Scientist: The target is molybdenum cofactor guanylyltransferase from Clostridium, possibly just one domain of it, and the binder is a 64-residue minibinder.

Target sequence: MINKTLAILAGGKSSRMNYNNKALLSYKEKKFIEHIIEAGKEYKEIIIVSNNIEEYKDFNVRVVKDIYKGNGPLSGIHSALINSSTDKVLCVACDMPLITKNTLNIIGNHSEEYDVLVPKVNEKMQPLCSIYSKKIVTKLEEAIRKNNNKLQLLIKSLNFKVIEGDCKNKFIERDFSNINTEKEYRELEDV

Starting binder: MSEQFEQLLERLLEEGKSDEFFAFQQTDEFAELYIAFFDSRDDPDANRAAFERIEEAFARFLAQ

Modelled complex:
């Protein structure tokens, strides 16, 4: 049991796709959100961050709403931190249906001290699959109120750590794939 | 997270009211009061009054 919360950020806009809610798209007979919930099964708590509570009522996890509306992923991370029962929360974008239990466990079991823990794969930081501490809430609120919505700049101002795996395994880029377009979705189904 | 808010959450856990407060946290009223609490952070008198409004609103929420 990982003594942390997994928060699935499902409040994003779907403007690049013809679907109302990409978290509810299916892949291999499960919804994106269900793949992510399954991958996070060893976390103490799983929550969904969405302003559309009714869409997620059937997944047997608590759904929480943004306090600060209209600030993109910062608003979702903030709500996750405020509503979590644990000090640290792994926030994951709902468009990562290929994230695996092994990857989430490597991230969740990392033992160094940090305010933010960011995976890196093939030279790319993954801030929307990262652990955030409740210690950052005030700085996050300051950024939101100043309309400074650049997540990576905020992270750089904090006590952050970067990991690429554990002692046995490096992260795999496919695990962090974002499915954001109809072309990407169709390619996923052809596999 | 502010020390005042953390202490409130700890007290509510001890009183067995965490689930009710979680439900209150999802209301539009809580969101407005929480934002006002944060916005008043540099004025001790206003900040205290804003925090008291959160507590008063939760008391009304419980009375329903």
């Amino acid at each position: 049991m990982i003594n942390k919360t997994l928060a699935i950020l499902a409040g994003g806009k779907s403007s690049r796709m013809n679907y109302n809610n990409k978290a509810l798209l299916s892949y291999k007979e499960k919804k994106f959100i269900e793949h992510i919930i399954e991958a996070g099964k060893e976390y103490k708590e799983i929550i969904i961050v969405s302003n559309n509570i009714e869409e997620y009522k059937d997944f047997n996890v608590r759904v929480v709403k943004d306090i600060y509306k209209g600030n993109g992923p910062l608003s979702g991370i903030h709500s996750a931190l405020i509503n979590s029962s644990t000090d640290k929360v792994l926030c994951v974008a709902c468009d990562m249906p290929l994230i695996t239990k092994n990857t989430l466990n490597i991230i969740g079991n990392h033992s160094e001290e940090y305010d933010v823990l960011v995976p890196k794969v093939n030279e790319k930081m993954q801030p929307l699959c990262s652990i955030y501490s409740k210690k950052i809430v005030t700085k996050l609120e300051e950024a939101i109120r100043k309309n400074n919505n650049k997540l990576q700049l905020l992270i750089k101002s904090l006590n952050f750590k970067v990991i690429e795996g554990d002692c046995k395994n490096k992260f795999i880029e496919r695990d962090f794939s974002n499915i954001n377009t109809e072309k990407e979705y169709r390619e996923l189904e052809d596999v | 997270m502010s020390e005042q808010f953390e202490q409130l959450l700890e007290r509510l856990l001890e009183e067995g009211k965490s689930d009710e407060f979680f439900a209150f946290q999802q209301t539009d009223e809580f969101a407005e009061l929480y934002i006002a609490f944060f916005d008043s952070r540099d004025d001790p008198d206003a900040n205290r009054a804003a925090f008291e409004r959160i507590e008063e609103a939760f008391a009304r929420f419980l009375a329903q």

What is the site like?

Colleague: The target offers hydrophobic side chains, V64, I67, Y68, I82 and V137, spread over loops and helices and bordered by charged R62, K65, E141, E142 and R145. The binder covers them mainly with helices 2 and 3. All structures here are computed, and changes in binding come from a model's score for each variant's interface, not from measurement.

Scientist: Take the binder substitutions Q26M, Y34F and D39S. Q26 touches the target's V64 and hydrogen-bonds to N83 and the K65 backbone. Y34 lies against I67, I82 and E141, hydrogen-bonding to the last, and D39 forms a salt bridge with R145.

Colleague: That variant is predicted to bind far more weakly, with no reliable placement on the target. Losing the amide, hydroxyl and charge together probably removes polar links that orient the binder.

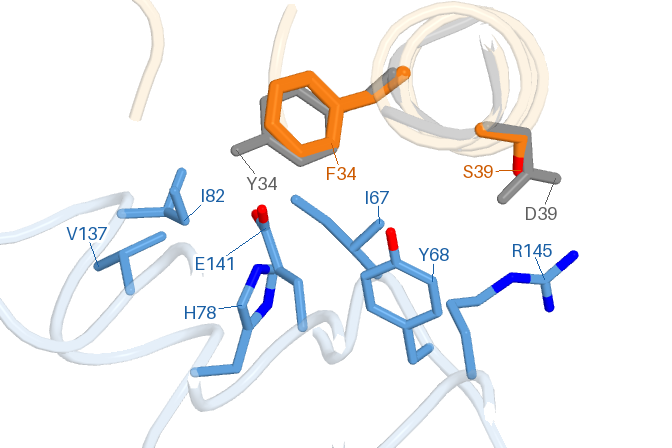
Y34F and D39S overlaid on the starting pose near I67, E141 and R145, with old side chains gray, new ones orange and target residues blue. These views use one predicted model apiece and draw its polar contacts as dashes; the discussion ignores those that don't recur across predictions.

Scientist: What about F38I and F51L? F38, in helix 3, rests on the target's E141, E142 and R145; F51, in helix 4, has no lasting target contact.

Colleague: This is superior by the score and becomes the working design. I38 touches only E141, L51 stays off the target, and the binder's R41 now approaches the like-charged R145. A smaller side chain may fit this charged patch better, though F51L could contribute.

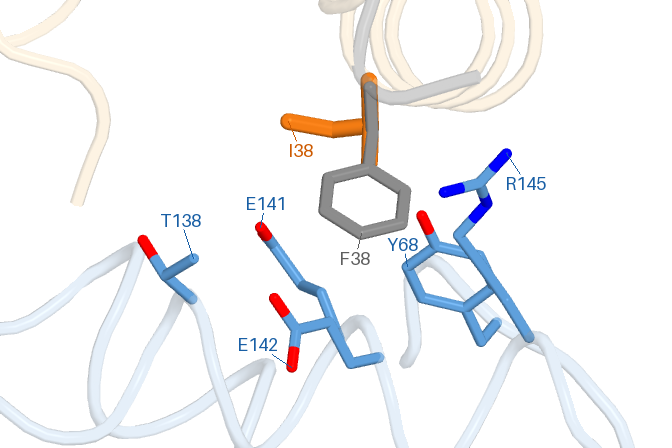
F38I beside the target's E141, E142 and R145.

Scientist: And Y34R with D39Y, replacing the ring on I67 and I82 and the acid paired with R145?

Colleague: The pair is predicted to be strongly deleterious, and no dependable pose emerges. Arginine may sit poorly against isoleucines, and tyrosine cannot make the salt bridge.

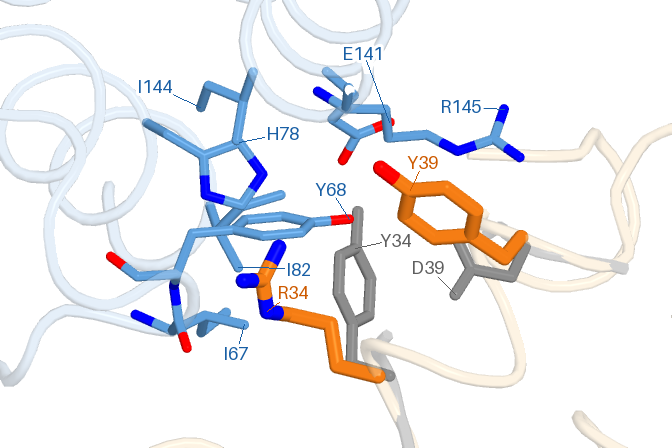
Y34R and D39Y overlaid on the earlier pose near I67, I82 and R145.

Scientist: Suppose Q26M and Y34L come with D28E and R41E. D28 pairs with the target's K65, and R41, in a loop, with E141.

Colleague: It is far inferior by the score, and its placement is uncertain. D28E keeps its charge, but the side-chain hydrogen bonds at 26 and 34 cannot form, and E41 could repel E141. The blame can't be divided.

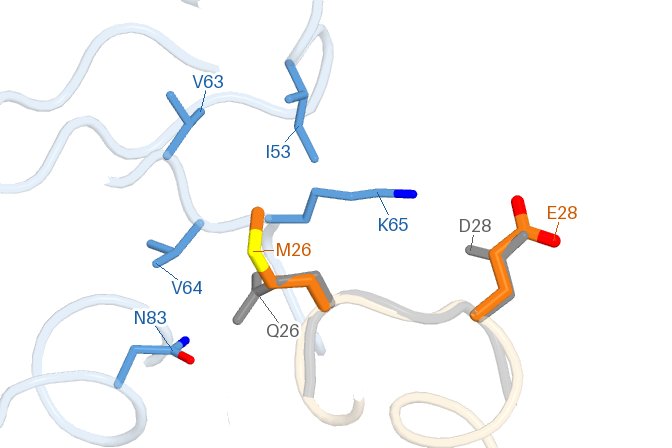
Q26M and D28E overlaid on the earlier pose near V64, K65 and N83.

Scientist: How about F22A, A31L, Y34N and I35S? F22, in helix 2, covers the target's R62, V64 and N83. A31 and I35 meet I67, as Y34 does, and I35 also reaches Y68.

Colleague: Predicted binding is much weaker, without a trustworthy pose. The variant strips away much hydrophobic surface, while leucine may crowd the space alanine occupied.

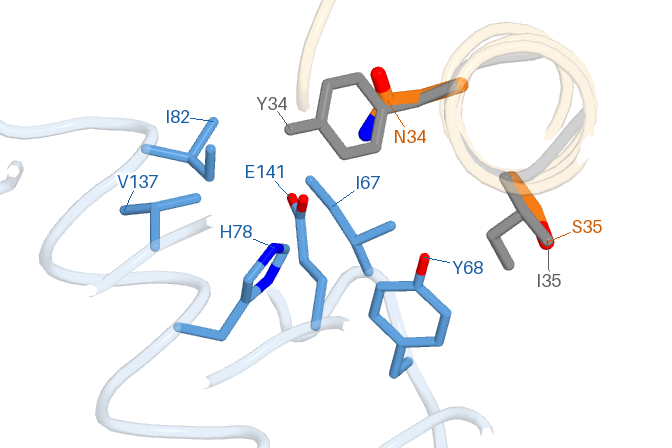
Y34N and I35S overlaid on the earlier pose near I67, Y68 and I82.

Scientist: Then F22V and I35R, changing the residues over V64 and Y68?

Colleague: By the score, that is markedly inferior. V22 touches only R62, and the binder's D19 loses its salt bridge to that arginine. R35 keeps Y68 but trades packing against I67 for a backbone hydrogen bond. Reduced hydrophobic coverage is a plausible cause.

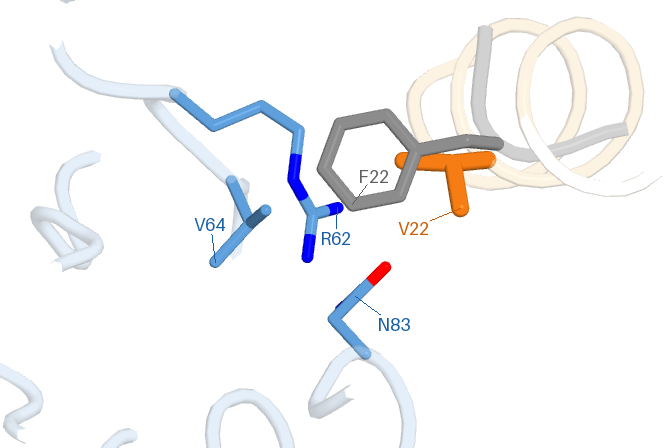
F22V beside the target's R62, V64 and N83.

Scientist: Consider Q4L, L9K and R41K. Q4 and L9, in helix 1, make no persistent target contact; R41 pairs with E141 and lies near R145.

Colleague: These are predicted to be beneficial, so all three enter the working design. K9 hydrogen-bonds to the target's I82 backbone, K41 pairs with E142 instead while staying near R145, and L4 remains off the interface. Either lysine might account for the gain.

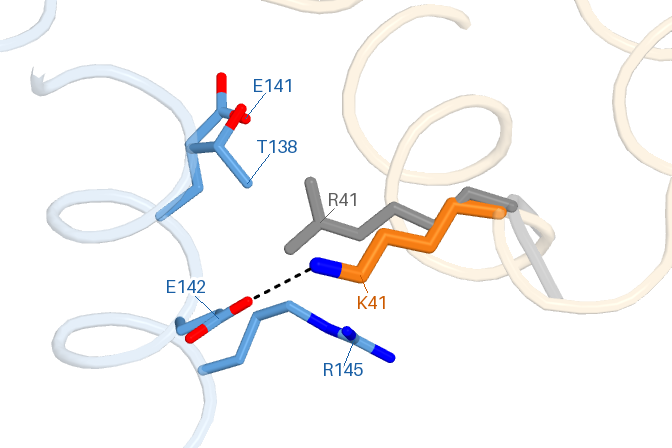
R41K beside the target's E141, E142 and R145.

Scientist: What of F30Y, Y34N, D39E and K41E? F30 and Y34 lean on the target's I67, while D39 pairs with R145 and K41 with E142.

Colleague: The prediction is for far weaker binding, with no settled pose. Losing the ring at 34 and placing an acid near E142 could each outweigh the two conservative substitutions.

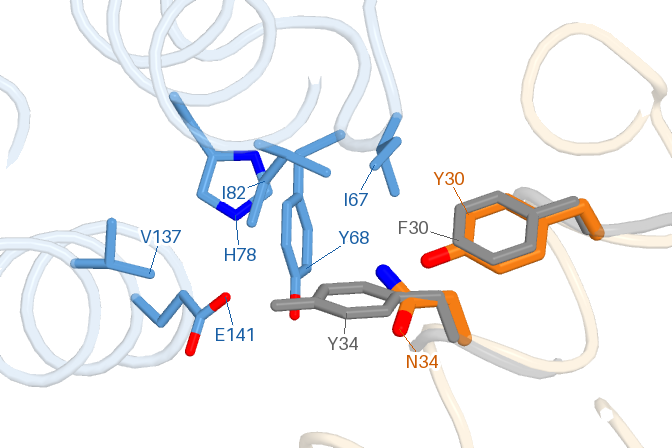
Y34N and F30Y overlaid on the earlier pose near I67, I82 and E141.

Scientist: And S2R with K9F? S2, in the binder's opening loop, only grazes T138, and K9 bonds to the I82 backbone.

Colleague: They are strongly deleterious in the prediction. R2 gains packing on V137 and a salt bridge with E141, but F9 has no lasting contact, and the binder's M1 loses its packing against I82, K134 and V137. The new contacts apparently fail to compensate for the lost ones.

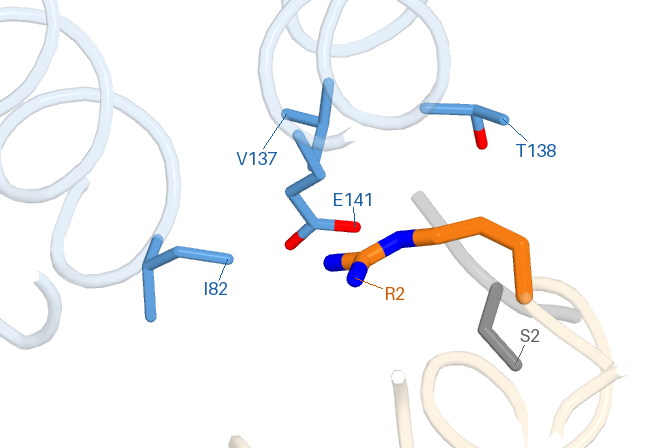
S2R beside the target's V137, T138 and E141.

Scientist: Take Q26Y, F30Y, A31E and I35V. Q26 bonds to the target's K65 and N83, and the other three surround I67.

Colleague: This variant scores as greatly inferior, and the model cannot place it reliably. Tyrosine may be too bulky at 26, and glutamate would put a charge against hydrophobic I67.

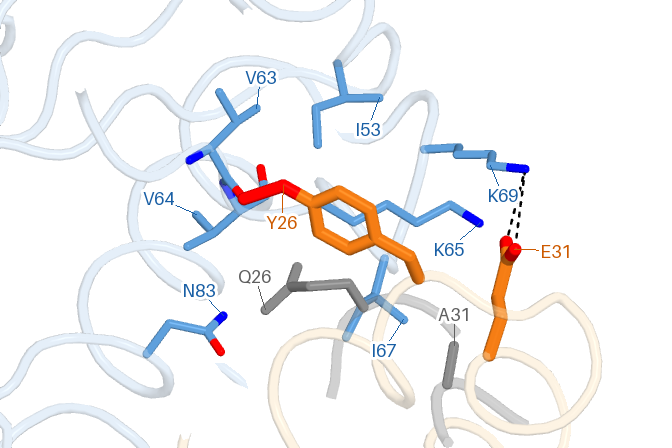
Q26Y and A31E near the target's V64, K65, I67 and N83.

Scientist: What happens with F5Q, D19L and I38Y? F5 brushes the target's I82, D19 pairs with R62, and I38 touches E141.

Colleague: It is expected to bind much more weakly and has no credible pose. Leucine forfeits the salt bridge, tyrosine restores bulk at 38, and glutamine might loosen helix 1.

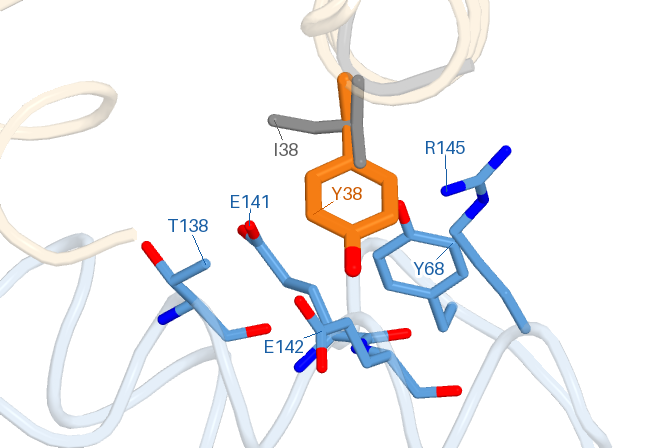
I38Y overlaid on the earlier pose near E141, E142 and R145.

Scientist: How do F30Y, A31I and K41F fare, changing two neighbors of I67 and the partner of E142?

Colleague: Together they are predicted to be highly deleterious, leaving the placement unresolved. Phenylalanine cannot pair with E142, and the larger side chains may crowd I67.

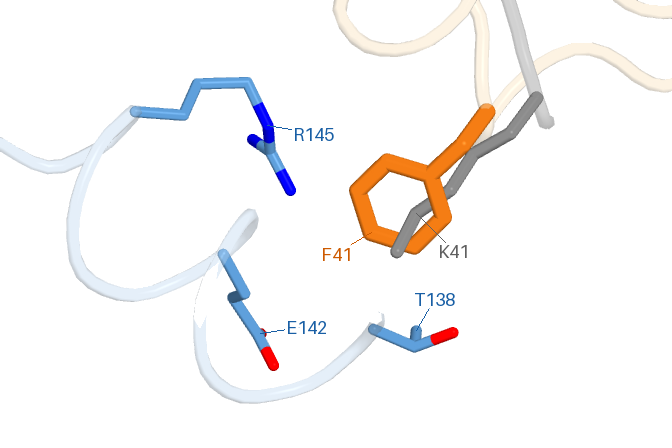
K41F near the target's T138, E142 and R145.

Scientist: And F30Y, I38L and K41R, at the contacts with I67, E141 and E142 respectively?

Colleague: The score marks this as far inferior, with no convincing pose. The contacts don't explain so large a drop from such conservative substitutions. Arginine at 41 was tolerated earlier, so suspicion falls more on the hydroxyl at 30 or the altered branching at 38.

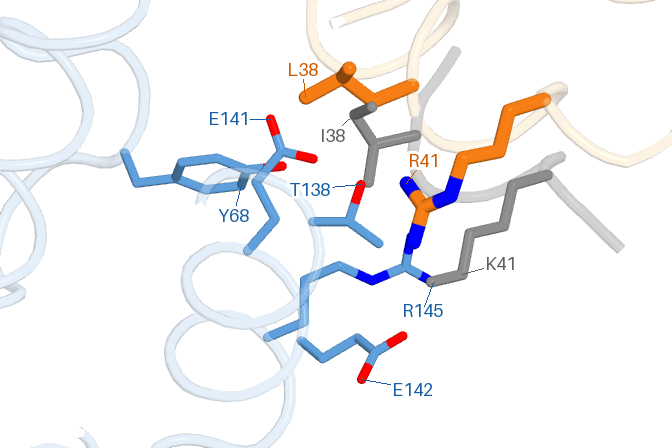
K41R and I38L near the target's E141, E142 and R145.

Scientist: Consider E6K, I38V, A50G and E52R. I38 touches the target's E141; E6 in helix 1 and A50 and E52 in helix 4 have no regular target contact.

Colleague: This variant is predicted to bind more tightly and takes over as the working design. V38 still meets E141, and the others stay off the target, so the contacts offer no clear explanation. A compact residue at 38 or the more positive overall charge might help.

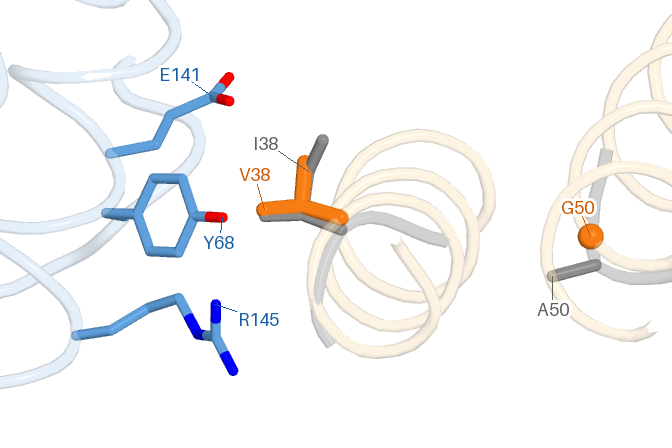
I38V and A50G, with the target's Y68, E141 and R145.

Scientist: What about M1Q, K9R, D19Q and Q26M? M1 rests on the target's K134 and V137, with a backbone hydrogen bond to K134. K9 bonds to I82 near K134, D19 pairs with R62, and Q26 links to K65 and N83.

Colleague: Predicted binding weakens sharply. R9 preserves the lysine's contacts, and Q1 keeps the backbone bond and V137, but Q19 lets go of R62. M26 spreads over I53, V63, V64 and K65, retaining a backbone bond to K65 but losing N83. The binder's F22 moves from V64 toward S84 and S85, its Q25 bonds to the I82 backbone, and its A31 leaves I67. This suggests a binder shifted by the loss of polar anchors.

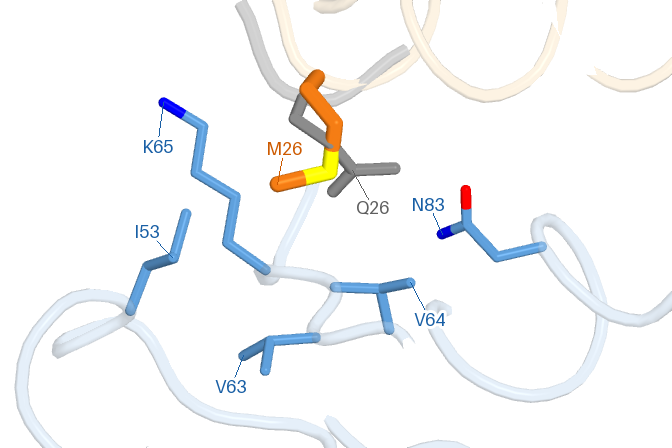
Q26M beside the target's V63, V64, K65 and N83.

Scientist: And M1F, K9L and F30H, at the residues touching V137, the I82 backbone and I67?

Colleague: The set is much inferior by the score, and no pose is dependable. Leucine cannot supply the lysine's hydrogen bond, and histidine is probably a poorer partner for I67.

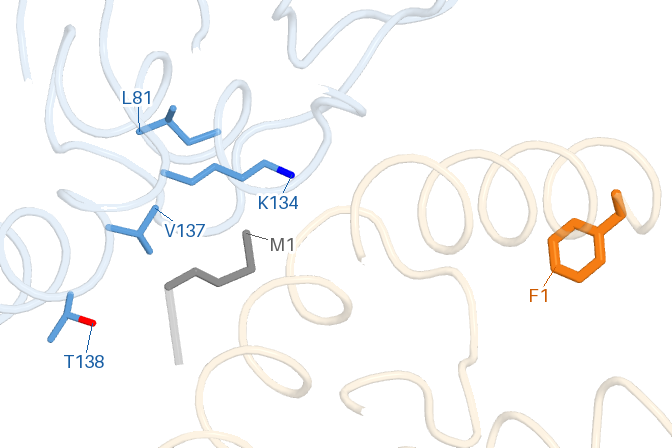
M1F overlaid on the earlier pose near K134, V137 and T138.

Scientist: Suppose we take D19F, V38M, D39P and K41E. V38 touches the target's E141, and the others pair with R62, R145 and E142 respectively.

Colleague: The predicted effect is severely deleterious, with no reliable placement. None of those original salt bridges can survive, and proline may distort helix 3.

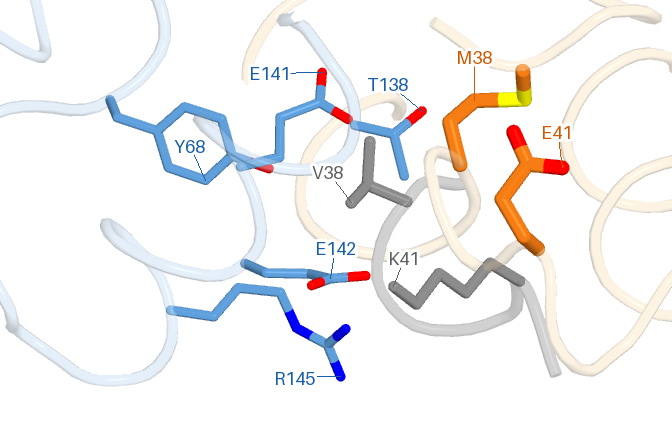
K41E and V38M overlaid on the earlier pose near E141, E142 and R145.

Scientist: Which design is best overall?

Colleague: The working design carrying Q4L, E6K, L9K, F38V, R41K, A50G, F51L and E52R. It is far superior to the start by the score, and its interface is predicted with confidence.

Its sequence: MSELFKQLKERLLEEGKSDEFFAFQQTDEFAELYIAFVDSKDDPDANRAGLRRIEEAFARFLAQ

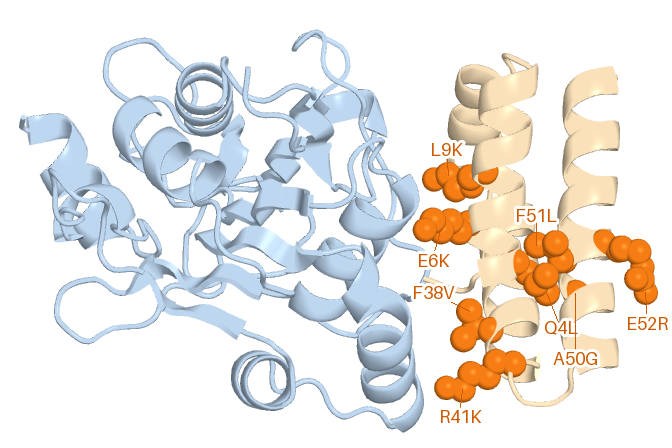
The final complex, with the target pale blue, the binder pale orange and side chains that differ from the start as orange spheres.

Scientist: So what does this target want from a binder?

Colleague: No substitution appears alone, so the lessons are inferences. The predictions favor hydrophobic cover for the target's I67 from the binder's F30, a small A31, Y34 and I35, with F22 over V64 and M1 on V137. They favor side-chain hydrogen bonds from Y34 to E141, Q26 to the K65 backbone and N83, and K9 to the I82 backbone.

Around the edge, they favor binder acids at 19, 28 and 39, facing R62, K65 and R145, lysine at 41 facing E142, and compact, beta-branched valine or isoleucine at 38. They disfavor variants that replace Q26 or Y34, put polar groups at 30, enlarge 31, shrink 22, or give up the salt bridges at 19, 39 and 41.